Side-chain replacements in a minibinder against the toxin RelE

The starting design was an 81-residue helical minibinder, set against the bacterial addiction module toxin RelE. The structures described here were computed, and every statement about binding is a prediction rather than a measurement.

Target sequence: MEIRFFSESVRDFIGSLEEKTRARVYQTIDLFYEAGHTIGLPHSKKIAKDLFELRIRSVQEVRILYTYKQASVVLLHAFIKQSQKIPQKEIKLALQRLSAS

Starting binder: GEEKRRLAERLKKRFERAAEMQGVPLEKARRKLRRAAKRNPLLRIVFLAVEDPESVTLEDLKRALNEGFYDHVPFLSEPDQ

Predicted structure:
């Protein structure tokens, strides 16, 4: 699957992560290229219609909210997880970007 | 079509995806790879997989695919001087 970023800000956020965390993020994203199809647990979880959570555990806990669109993966929103649950504001932002994509 | 050719193609695709994820055009990424390969044995294997897959061994390809490839690719995001 091809990877697309919703915006340059999503790419820049990932590029700005601490080196080990960034490497783990790129490695996890690469699963989409190798799988050629949707991925599931333990790396990904569906959280709403057309909205999925990619999970990266490293020095920092990173979450990437994404969707599948026309045989591509669109990375909608990336953030550092600081609590057990994804804050509602992060989900709302990703849903706004999903509807605009 | 043998295992070596398949693994070389897999490694080549991994490099191309890394360039894409970092927003680096492929031709620029290949130039950066050629320079970095002079100093980094893992990146030399990647360079050969991209440019001359017949010159690389199956063992080297397996090692490169299993090691920390993404720890070595920050060179792609650095400014070209």

The binder sat on RelE through its first and fifth helices. On helix 1, R10, R14 and R17 formed salt bridges with the target's E34, the latter two also with D30, and R17 lay against Y33. Binder E20 hydrogen-bonded to target Y33 but came close to the like-charged E2. Binder M21 rested on the target's Y26, I29 and Y33, and binder Q22 on Y26, while E20 and M21 each made a backbone hydrogen bond with target R11. From helix 5, Y70 lay across the target's A23, Y26, Q27 and D30 and hydrogen-bonded to D30. Each step altered the best design so far, called the template, and all replacements are in the binder.

1. Basically, F47Y/V56A/P74V pushed predicted binding upward. Binder positions 47, in helix 3, and 56, in a loop, had no lasting contact with RelE before or after. In helix 5, P74 had only grazed the target's E19 and R22, whereas valine settled against both and against A23 and Y26. Better nonpolar packing is the likeliest explanation, although the other replacements may have contributed. Binder E78 also came near target E19, a like charge. All three replacements entered the template.

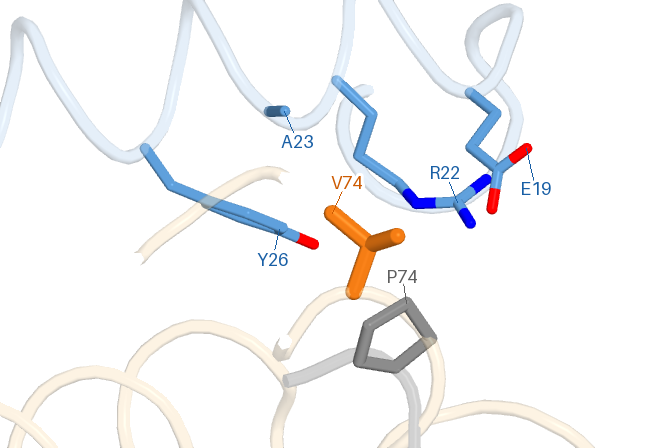
P74V beside target E19, R22, A23 and Y26, with the old side chain gray, the new one orange and the target's residues blue. Throughout, dashed lines are the polar contacts of just the one model drawn; only those that persist from model to model count as bonds in the text.

2. The binder was altered by A18I/F75P, and its modelled grip tightened. Neither original side chain had held a steady contact. Now I18, in helix 1, brushed target Y26, and P75, in helix 5, lay against target E19, which binder V74 ceased to contact. Either small addition of nonpolar surface could have helped. Both were carried forward.

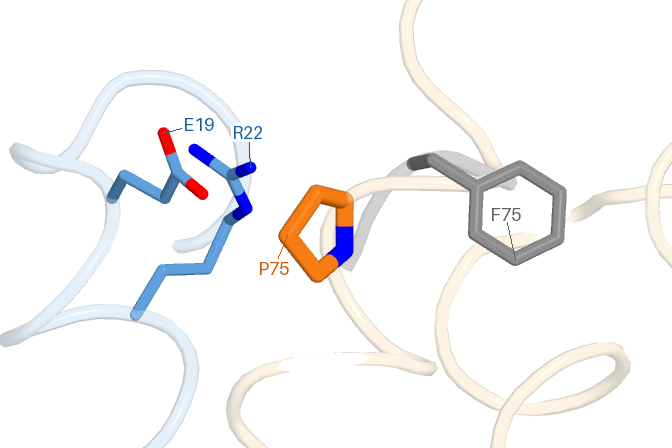
F75P with target E19 and R22.

3. Following R17Q/Q22K/P75R, the predicted complex was far less stable. No reliable placement of the binder emerged, so its new contacts could not be read. Glutamine lacks the charge with which binder R17 had paired with target D30 and E34, and the other replacements put positive charges on side chains that had rested on target Y26 and E19. Any of these could have been responsible, and the template stood.

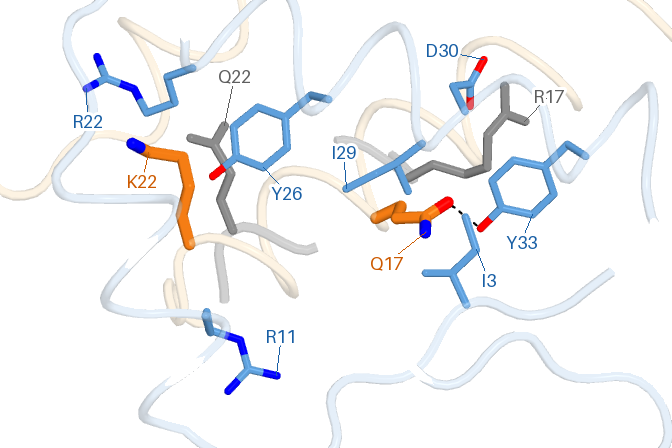
R17Q/Q22K with target residues including R22, Y26, D30 and Y33.

4. M21W/E78D appeared beneficial to predicted binding. Methionine had covered the target's Y26 and I29. Tryptophan kept these and the backbone bond with R11, and extended to D30, Y33 and the strand residues I3 and F5. Its broad ring plausibly filled a largely hydrophobic site between helix and sheet. In the binder's final loop, D78 kept the glutamate's salt bridge to target R22 and its proximity to E19, but packed less against R22. Binder R14 regained its bridge to target D30, while E20 lost its backbone bond with R11. This variant became the template.

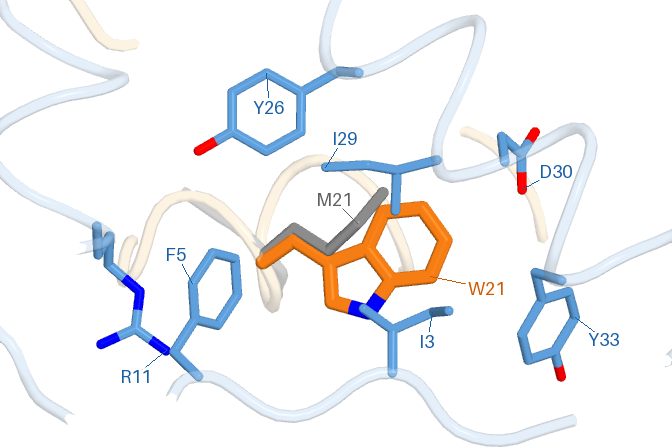
M21W among target I3, F5, R11, Y26, I29, D30 and Y33.

5. Y70L/P75N pushed predicted binding sharply downward and was not kept. Leucine reached only target Q27, giving up the tyrosine's broad footprint and its hydrogen bond to D30. Binder N75 traded target E19 for a hydrogen bond to R22, and V74 came away from R22, A23 and Y26. Helix 5 seemed to have lost its seat, despite a new contact between binder V73 and target A23.

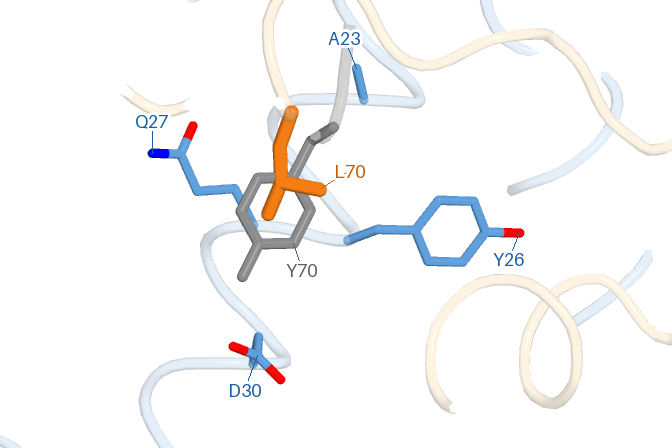
Y70L with target A23, Y26, Q27 and D30.

6. With W21M/P75M, the modelled grip loosened greatly. Methionine at 21 fell back to the target's Y26 and I29, vacating I3, F5, D30 and Y33. Binder M75 found no steady partner, and D78 lost its bridge to target R22. Both helices thus gave up contacts, and the cost cannot be divided between them. The template was unchanged.

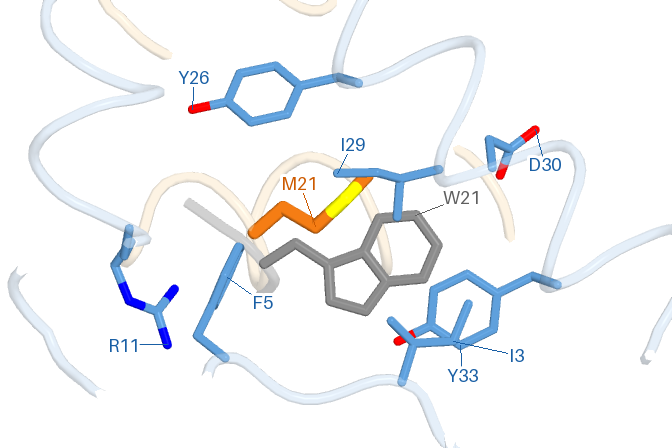
W21M with target residues including I3, F5, Y26, I29 and Y33.

7. Following Q22R/P75Q, the computed complex was less stable. The binder's new arginine still lay on target Y26, but approached the target's own R22, probably a repulsive encounter. Binder Q75 stayed against target E19 and added a hydrogen bond to it, while D78 left both E19 and its salt bridge with target R22. The new bond was apparently insufficient compensation, and neither replacement was retained.

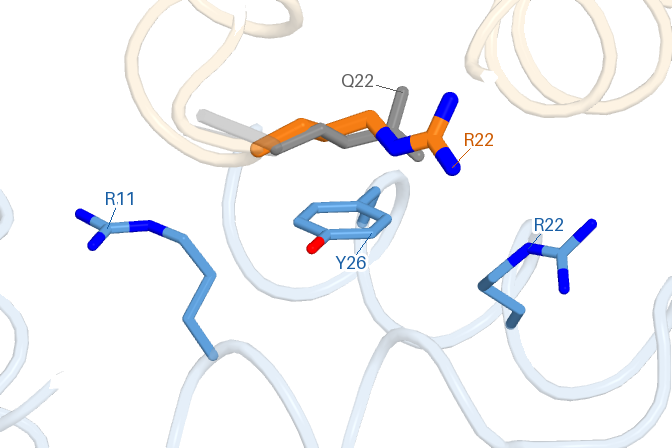
Q22R near target R11, R22 and Y26.

8. R17L/W21L appeared strongly detrimental to predicted binding. Binder L17 lay against the target's I29, D30 and Y33, but could not replace the arginine's salt bridges to D30 and E34. Binder L21 kept target F5, Y26 and I29 while losing I3, D30 and Y33, and V74 lost its packing too. Hydrophobicity alone seemed a poor substitute for charge and ring area, so the template remained.

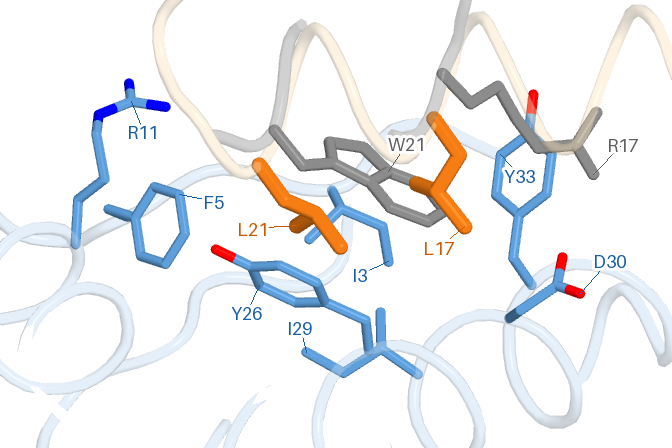
R17L/W21L with target residues including F5, Y26, I29, D30 and Y33.

9. R17M/W21R drove predicted binding far downward and was dropped. The binder had no dependable pose, which left only chemistry to argue from. Methionine cannot form salt bridges with target D30 and E34, and an arginine at 21 would bring a charge into the mostly nonpolar site the tryptophan had occupied.

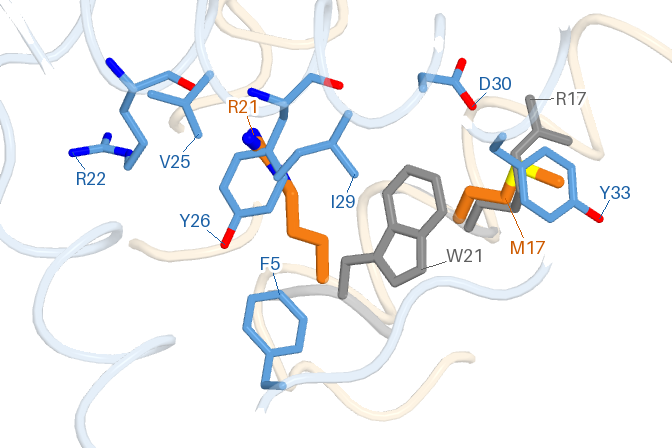
R17M/W21R laid onto the template's pose, with target residues including F5, Y26, I29, D30 and Y33.

10. The binder was altered by I18Y/D71L/P75L, which loosened its modelled grip considerably. Where I18 had brushed target Y26, tyrosine packed and hydrogen-bonded with D30. Meanwhile binder Y70 lost its own hold on D30 and Y26, suggesting that the two tyrosines competed for one spot. In helix 5, neither leucine held a contact, whereas D71 had grazed target A23 and P75 had rested on E19. None of the three was kept.

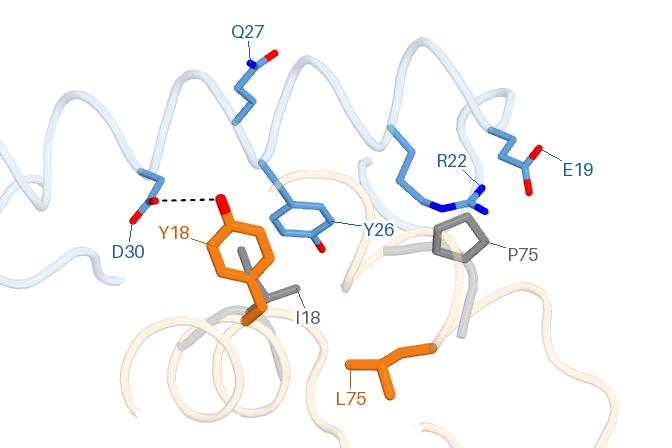
I18Y/P75L with target E19, R22, Y26, Q27 and D30.

11. Following D71S/V74A, the predicted complex was much less stable. Binder S71 remained marginal, just reaching target E19 and A23. The clearer change was at 74, where alanine only skimmed target R22 and left A23 and Y26 behind. A methyl group was probably too small for the space valine had filled. The template carried on.

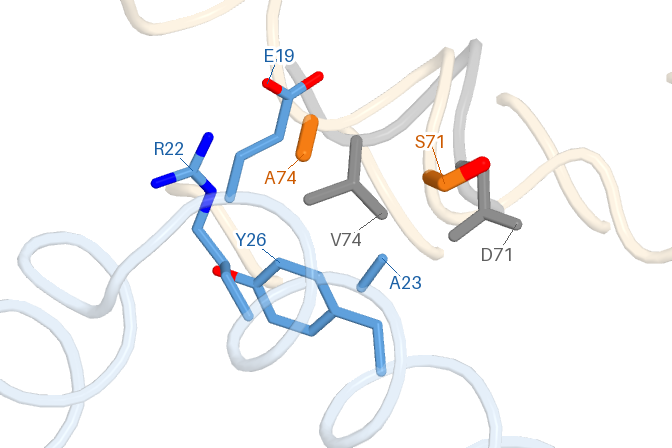
D71S/V74A with target E19, R22, A23 and Y26.

12. Y70A/V74D appeared highly detrimental to computed binding and was set aside. The binder shifted, with A70 touching the target's R24 and Q27 in place of the tyrosine's wide contact and hydrogen bond. Binder D74 stayed on target A23 and formed a salt bridge with R22, but D78 lost its bridge to that arginine and P75 left E19. In effect one ion pair replaced another while much of the nonpolar packing disappeared.

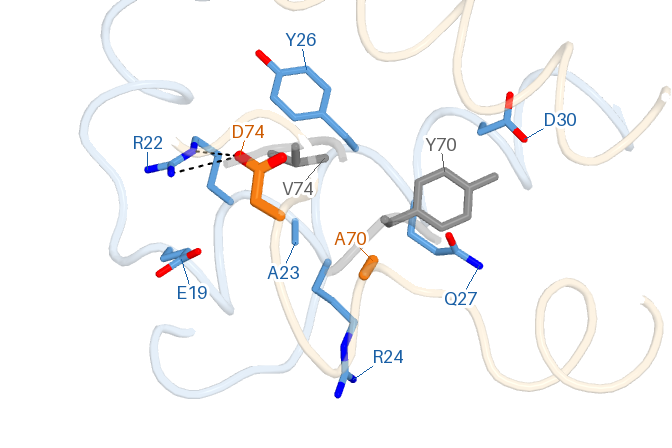
Y70A/V74D with target residues including R22, A23, R24, Y26, Q27 and D30.

13. Y70F/V74A sent predicted binding steeply downward. Phenylalanine, lacking the hydroxyl that bonded to target D30, here contacted only A23. Binder A74 exchanged the valine's packing for a backbone hydrogen bond with target R22, and D78 lost its salt bridge. Trimming both side chains may have left helix 5 poorly anchored. The template was retained.

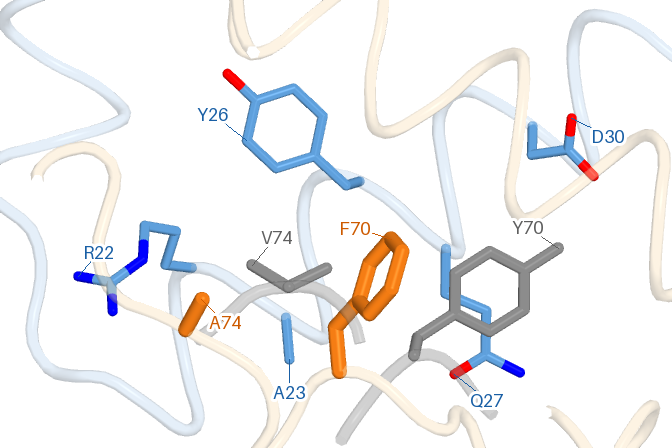
Y70F/V74A with target R22, A23, Y26, Q27 and D30.

14. With W21I/Y70V, the modelled grip was greatly loosened, and the pair was discarded. The binder could not be placed with any certainty. Both large aromatics that had flanked target Y26 gave way to short, branched side chains, which presumably could not span the same surface.

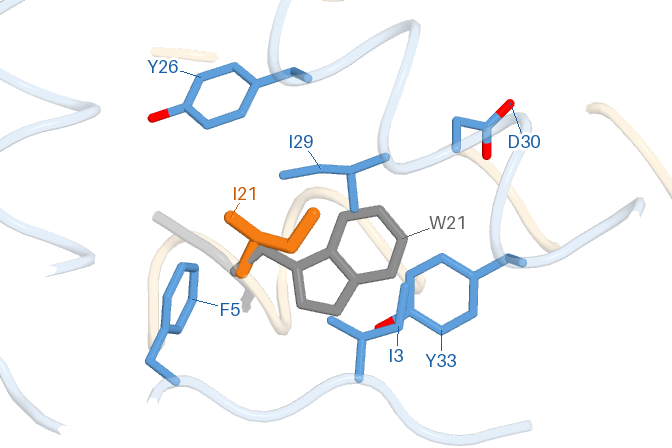
W21I with target I3, F5, Y26, I29, D30 and Y33.

15. Following W21M/Q22V, the computed complex was far less stable. Binder V22 lay on target Y26 as glutamine had. Methionine reached target F5, Y26 and I29 but missed I3, D30 and Y33, and binder P75 left E19. Together with step 6, this pointed to the value of the tryptophan, though neither step isolated it. The template stayed.

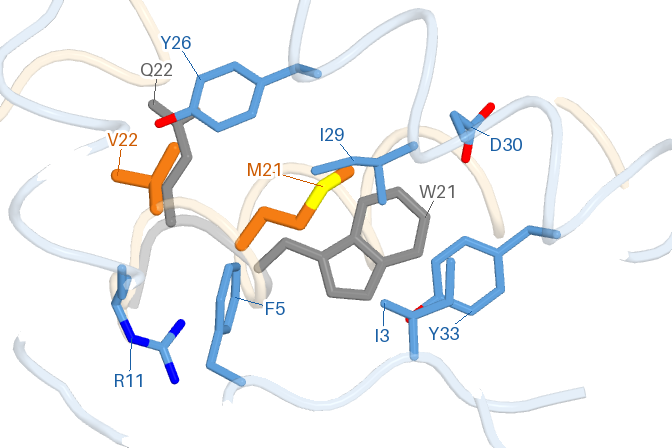
W21M/Q22V with target residues including I3, F5, Y26, I29 and Y33.

16. I18M/Q22E/Y70F appeared detrimental to predicted binding. Binder M18 and E22 both lay against target Y26, while V74 lost it. This time F70 kept all the tyrosine's packing, missing only the hydrogen bond to target D30. The setback was smaller than in step 13, consistent with the ring and V74 supporting each other, but it cannot be assigned to the hydroxyl alone. These replacements were not adopted.

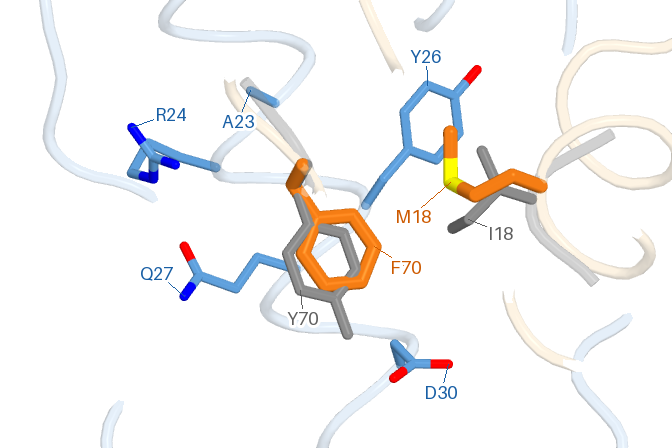
I18M/Y70F with target A23, R24, Y26, Q27 and D30.

The best design overall came from step 4 and carried A18I/M21W/F47Y/V56A/P74V/F75P/E78D. It was predicted to bind far better than the start, with a confidently modelled interface.

Final binder: GEEKRRLAERLKKRFERIAEWQGVPLEKARRKLRRAAKRNPLLRIVYLAVEDPESATLEDLKRALNEGFYDHVVPLSDPDQ

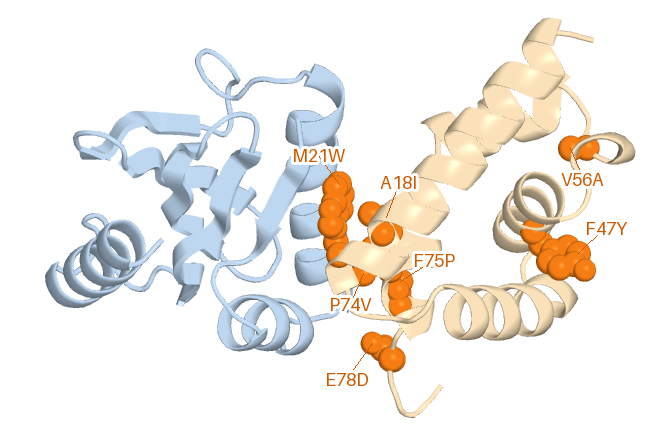
The whole final complex, with the target pale blue, the binder pale orange and the side chains that differ from the start as orange spheres.

Because replacements always came in groups, the preferences at single positions are inferences. The predictions favored two large aromatics around the target's Y26: tryptophan at binder position 21, reaching from I29 and Y33 across to I3 and F5, and tyrosine at 70, lying along A23 to D30 and hydrogen-bonding to D30. They favored valine at binder 74 against target R22, A23 and Y26, with proline at 75 on E19 and glutamine at 22 on Y26. Around this core they favored complementary charges, with binder R14 and R17 facing the acidic D30/E34 patch and binder D78 facing target R22. They disfavored designs that shrank binder positions 21, 70 or 74, removed the charge at 17, put a charge at 21, 22 or 74, replaced the proline at 75, or crowded Y70 with a tyrosine at 18.